Interviewer: The target is a DUF1444 domain-containing protein from Bacillota, possibly just one domain of it.

Target sequence: MKLMEQEFADIRGRLYPLMMDPVQIQAKGGGQMVNGQIAEGLYVIYGIEEPGDKIRYVTYQDLRDWGVSHTTVHITAVQNLKRLTEGKRVTKLDSAEGGRPMFIWALADGYDAARILLTEWLQDFAEAVPGRLVLGVPHRNWLVAVGDADEELLKVVARRVAHEHRHAGFPVSPYLYTFDGERIVRYVRRQGE

Starting minibinder sequence: MTRAERIERIFEQKPTEEAERLLRGYHREAVELIWDGGDFDEVLNLAQIVGILNYVLRERARQ

Structure prediction before any mutation:
């Protein structure tokens, strides 16, 4: 008799969240790929790192074989990403005058967009930007965080996110998001409303 | 050796004043490319370089 929890124990240290465009999720998985909606148009999947820099995506059959829940996979994956991100460096860019900070995860390790799931970082960004936090994850290798106090910066970022999503090999989302202190939600521009 | 580790090693060998000058130049270029809609691969490359240079300079300041 095979113990399913032991098989999960063998891979749990190599399990990570990945962000992926829902059209790609359907195309690659055909309904078999475990996924969750984080916010409108923003989806997480789960990957297992394997030898040769390969990623195997977690399927619903894997959940059955392991005897674990989607929630267990998510929590495990996010905890591993937190550990992987310890000591890593977000890039801060600003204009020469200051006051227009942009925070960018661009480590090129395949998990830059997935770091949107690390809510302690989102809280830090929200406290550091002028106005409301705005987040973009157009593809797997980019997370940008800005404030919405500068309308021109916001327009530049919105246009850039949409463009890069459209042209990406590993698209995630063309939309902008914010963090309300508990959840990631779609950012909707307000004009003094 | 990863690309980031190679870049870090290169910058660790540069004098502090040169590293600071490079940081300012790369930082400015990254900002300009983002604002002007420049090549996305170059934006990512520069953002990574800026992050590494900041790290190298901070570690030097700690002695």

Designer: All the structures and binding outcomes we discuss come from computation, and none has been measured.

Interviewer: The first trial changes the binder's isoleucine 34 to glutamine. In the second helix, that isoleucine rests against target Met102. What happens?

Designer: Predicted binding is much weaker, and the binder cannot be placed reliably. A polar amide is probably a poor partner for the nonpolar surface around that methionine. The starting design remains the parent, the best design so far and the basis for the next trial.

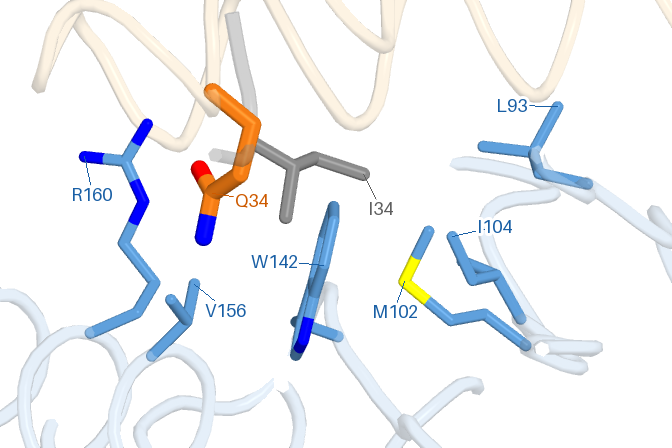
Isoleucine 34 to glutamine, overlaid on the parent's pose near target Met102, with the old side chain gray, the new one orange and target residues blue. Throughout, dashed lines are the polar contacts of just the one model drawn; a bond that most other predictions lack is treated as absent in the text.

Interviewer: In the same binder helix, Ala30 touches target Leu93. What about alanine 30 to tyrosine?

Designer: The calculation strongly disfavors it, leaving no dependable binding arrangement. The helix may lie too close to the target here to admit a ring. The alanine stays.

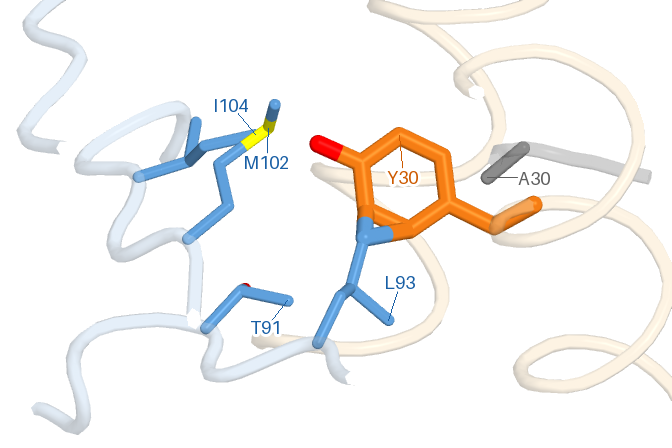
Alanine 30 to tyrosine, with target Thr91, Leu93, Met102 and Ile104.

Interviewer: And glycine 37 to tyrosine, in the binder loop that follows? The glycine only grazes target Arg160.

Designer: That is expected to reduce affinity sharply, so it is dropped. With the binder's placement uncertain, contacts offer no explanation. Glycine can adopt backbone angles that strain other residues, and this turn may need them.

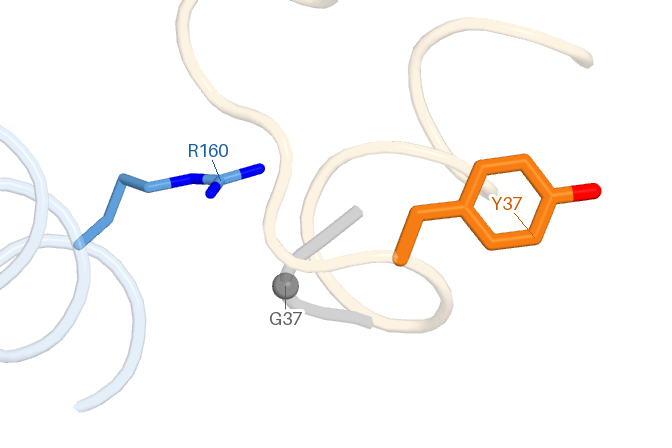
Glycine 37 to tyrosine, overlaid on the parent's pose beside target Arg160.

Interviewer: What does isoleucine 34 to phenylalanine do at the binder's contact with target Met102?

Designer: Predicted binding is stronger, and this becomes the parent. The ring retains target Met102 and reaches Val156, Val157 and Arg160 on a target helix, while the residue's backbone hydrogen-bonds to that arginine. Binder Val50 also picks up target Leu93. Taken with the glutamine result, this suggests a hydrophobic pocket that isoleucine only partly fills.

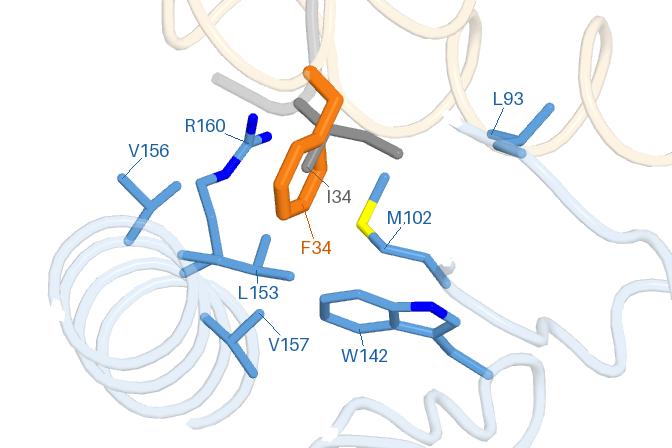
Isoleucine 34 to phenylalanine, among target residues including Met102, Val156, Val157 and Arg160.

Interviewer: The next trial pairs tryptophan 35 to alanine with phenylalanine 40 to glycine. Binder Trp35, in the second helix, lies against target Arg100, Glu152, Leu153 and Val156. Binder Phe40, in the third, meets target Trp142, Arg160 and Glu164.

Designer: The pair is favored by the calculation, and both substitutions are carried forward. The new Ala35 just brushes target Val156, and Gly40 has only faint contact with its old partners. However, binder Phe34 now reaches target Val144, binder Val43 meets target Trp142, and the backbone of binder Leu33 hydrogen-bonds to target Arg160. Shedding bulk may let the helices settle more snugly, though neither substitution can be credited alone.

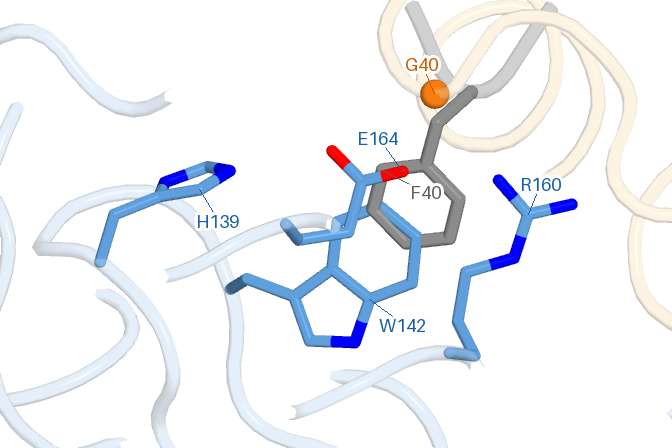
Phenylalanine 40 to glycine, with target His139, Trp142, Arg160 and Glu164.

Interviewer: How about leucine 22 to methionine, in the binder's second helix? The leucine has no lasting contact with the target.

Designer: Predicted binding is essentially unchanged, and the parent stands. The methionine also stays clear of the target, so exchanging these similar hydrophobic side chains probably matters little to the interface.

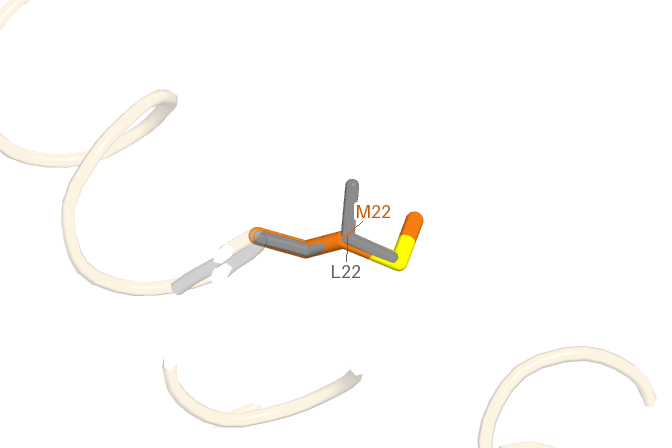
Leucine 22 to methionine, with no target residue near enough to draw.

Interviewer: Now take alanine 30 to asparagine together with glycine 40 to leucine. The binder's alanine sits against target Leu93, and its glycine skims target Trp142, Arg160 and Glu164.

Designer: Predicted binding is far weaker, with no trustworthy placement, and neither is kept. Asparagine could crowd a nonpolar contact with a polar group, or leucine could obstruct the closer fit. This trial cannot separate the two.

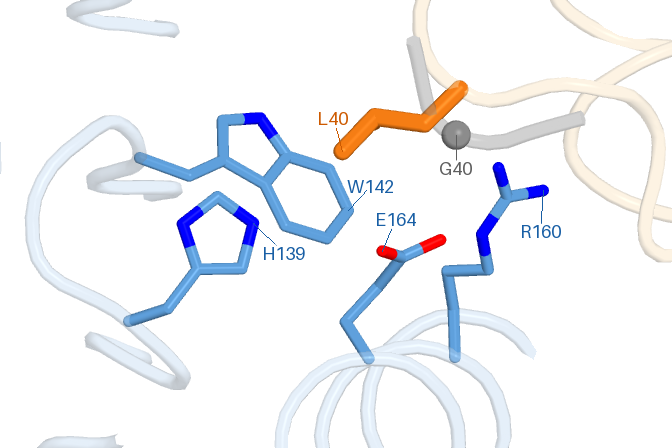
Glycine 40 to leucine, with target His139, Trp142, Arg160 and Glu164.

Interviewer: Further along the binder's third helix, Gly51 lightly touches target Arg89 and Thr91. What comes of glycine 51 to alanine?

Designer: It is strongly disfavored by the calculation, which finds no convincing way to seat the binder. Alanine usually stabilizes a helix relative to glycine, but here even a methyl group may hold the helix off the target. The glycine stays.

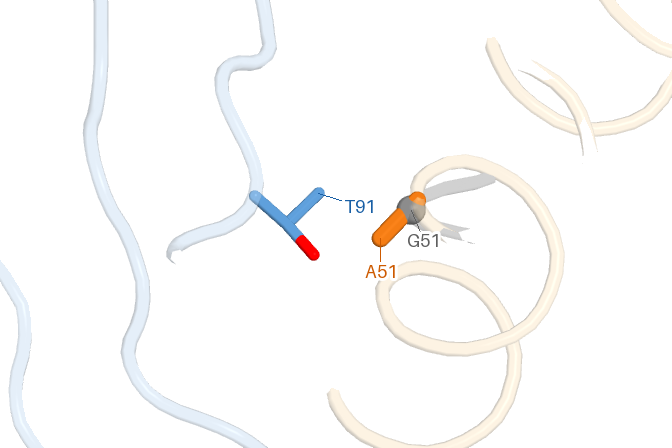
Glycine 51 to alanine, overlaid on the parent's pose beside target Thr91.

Interviewer: One helical turn on, binder Tyr55 leans against target Arg89. What about tyrosine 55 to aspartate?

Designer: The substitution is expected to reduce affinity greatly, and it is discarded. No reliable complex emerges, despite the opposite charges. An aromatic ring can offer arginine a broad face to lie against, which a short carboxylate probably cannot replace.

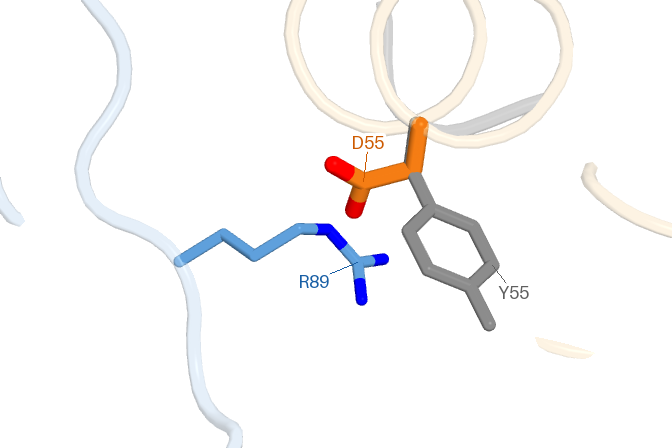
Tyrosine 55 to aspartate, overlaid on the parent's pose beside target Arg89.

Interviewer: Then there is valine 43 to glutamate, where the binder's third helix touches target Trp142.

Designer: The calculation rates it about level with the parent, which stays in place. The binder adopts a different pose, however, with Glu43 against target Leu93. The tie therefore compares two arrangements, and it does not show that a charge is welcome beside the target's tryptophan.

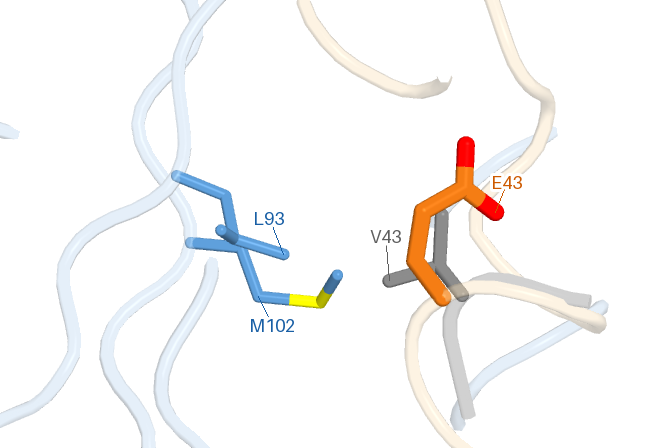
Valine 43 to glutamate, with the parent overlaid on the new pose near target Leu93 and Met102.

Interviewer: Back at the binder's contact with target Arg89, how does tyrosine 55 to arginine fare?

Designer: Predicted binding is much weaker, so the tyrosine remains. The new arginine finds no stable partner, and the binder shifts. Binder Leu23 meets target Ala96, and binder His27 trades its hydrogen bond to the backbone of target Asp94 for one to target Ser95. The bond from binder Leu33 to target Arg160 disappears, as does the contact between binder Phe34 and target Val144. Charge repulsion may contribute, but since aspartate is also disfavored, losing the ring is the likelier shared cause.

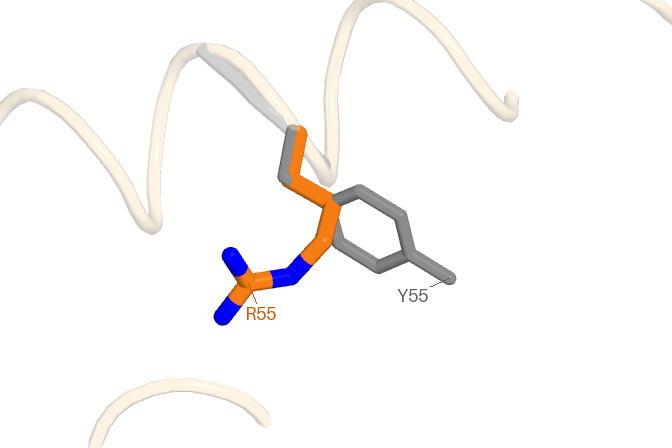
Tyrosine 55 to arginine, with the parent overlaid on the new pose and no target residue within drawing range.

Interviewer: In the binder's third helix, Leu44 contacts target Asn141 and Trp142. What does leucine 44 to threonine do?

Designer: It is expected to enhance affinity, and the variant becomes the parent. The threonine hydrogen-bonds to target Trp142 and nestles against target Ala106. Binder Gln48 gains a hydrogen bond to that alanine's backbone, although binder Val50 loses target Leu93. The site seems to suit a compact side chain with both a methyl for packing and a hydroxyl for bonding.

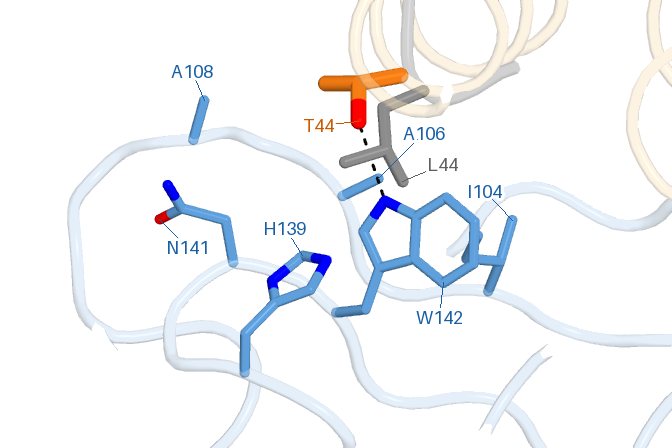
Leucine 44 to threonine, among target residues including Ala106, Asn141 and Trp142.

Interviewer: In this parent, binder Gly51 just grazes target Thr91. What about glycine 51 to glutamate?

Designer: The calculation disfavors it heavily, and the parent is retained. Glutamate makes no persistent target contact, and the return of binder Val50 to target Leu93 does not compensate. As with alanine, I infer that a side chain here hinders the helix's close approach.

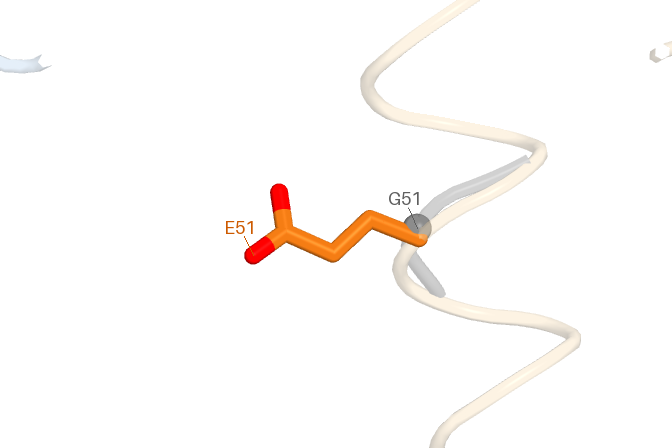
Glycine 51 to glutamate, with the parent overlaid on the new pose and no target residue close enough to show.

Interviewer: And glycine 40 to glutamate, where the binder lightly touches target Trp142, Arg160 and Glu164?

Designer: Predicted binding is far weaker and the placement becomes uncertain, so Gly40 stays. Repulsion from target Glu164, or the cost of burying a charge, could outweigh any attraction to target Arg160. Size alone is a doubtful explanation, since earlier parents accommodate phenylalanine here.

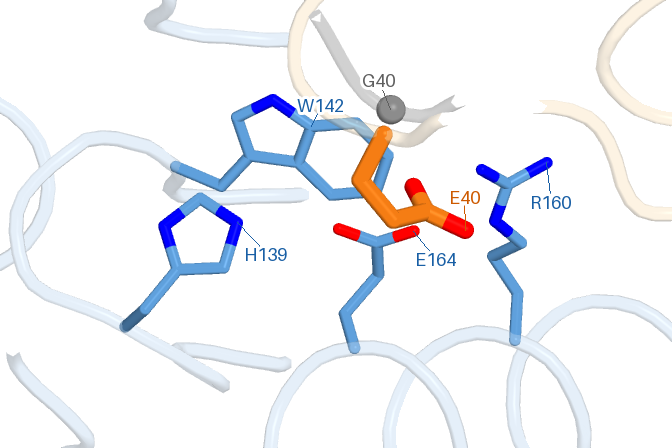
Glycine 40 to glutamate, overlaid on the parent's pose near target His139, Trp142, Arg160 and Glu164.

Interviewer: Binder His27, in the second helix, touches target Leu93 and Asp94 and hydrogen-bonds to the aspartate's backbone. What follows from histidine 27 to methionine?

Designer: Expected affinity is about the same, and the histidine is kept. Methionine touches both target residues without the hydrogen bond. Meanwhile, binder Val50 regains target Leu93, and binder Arg58 no longer sits near the like charge of target Arg89. These changes may offset the lost bond, or the bond may contribute little.

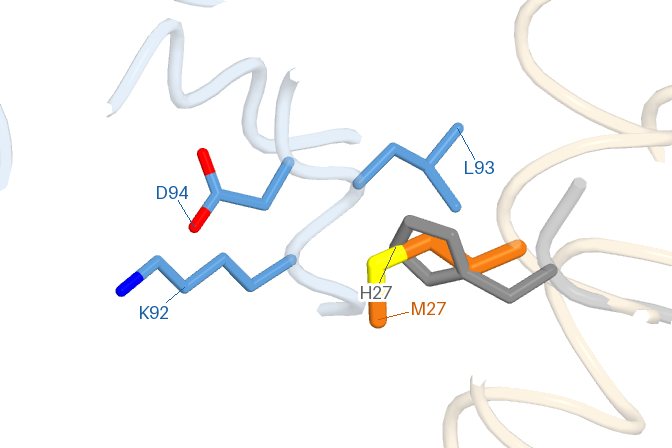
Histidine 27 to methionine, with target Lys92, Leu93 and Asp94.

Interviewer: What does alanine 30 to tyrosine do in the current parent, where the binder's alanine still touches target Leu93?

Designer: Once again it is expected to reduce affinity sharply, with no dependable placement, and it is dropped. The same outcome in two different parents supports the idea that space here is tight.

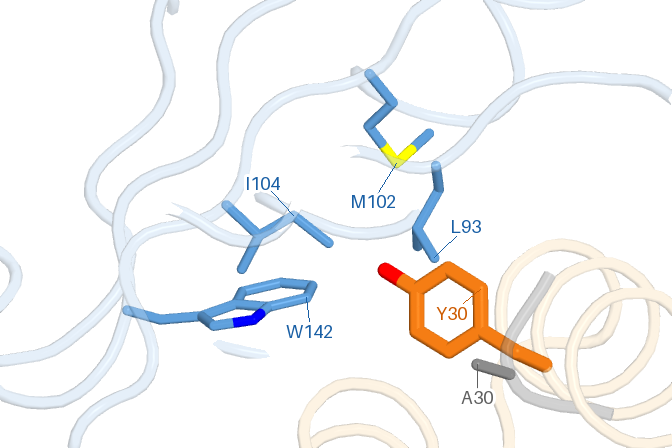
Alanine 30 to tyrosine, with target Leu93, Met102, Ile104 and Trp142.

Interviewer: Which design comes out best overall?

Designer: The one combining isoleucine 34 to phenylalanine, tryptophan 35 to alanine, phenylalanine 40 to glycine and leucine 44 to threonine. Its predicted binding is much stronger than the starting design's, and its interface is modelled with confidence.

Final sequence: MTRAERIERIFEQKPTEEAERLLRGYHREAVELFADGGDGDEVTNLAQIVGILNYVLRERARQ

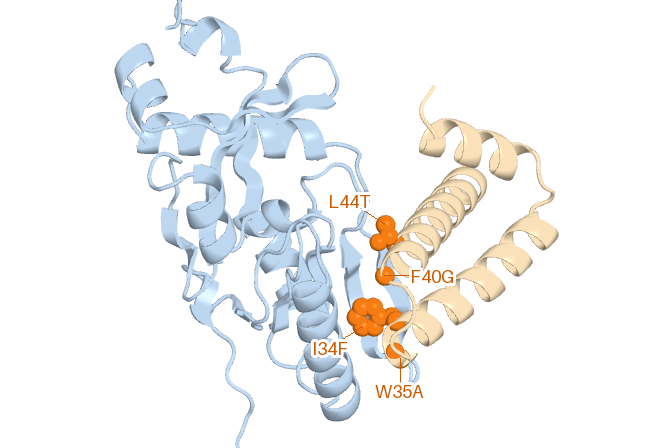
The whole final complex, with the target pale blue, the binder pale orange and side chains that differ from the start as orange spheres.

Interviewer: So what does this target want from a binder?

Designer: The predictions favor a large hydrophobic ring at binder position 34, set among target Met102, Trp142, Val144, Val156, Val157 and Arg160. They favor a small hydroxyl-bearing residue at binder position 44, bonding to target Trp142, and tyrosine at binder position 55, against target Arg89.

Hydrogen bonds involving backbone run through the modelled interface. Target Arg160 binds the backbone of binder Leu33, Phe34 and Gly38, target Thr91 binds that of binder Ala47, and binder Gln48 reaches the backbone of target Ala106 and Leu107. Binder Val43 and Val50 add packing against target Trp142 and Thr91, respectively.

Elsewhere on the binder, the calculation prefers small residues: alanine at 30, glycine at 37 and 51, and, judged only as a pair, alanine at 35 with glycine at 40. It argues against a polar amide at 34, a bulky ring at 30 or 37, glutamate at 40, even a small side chain at 51, and trading the ring at 55 for a charge of either sign.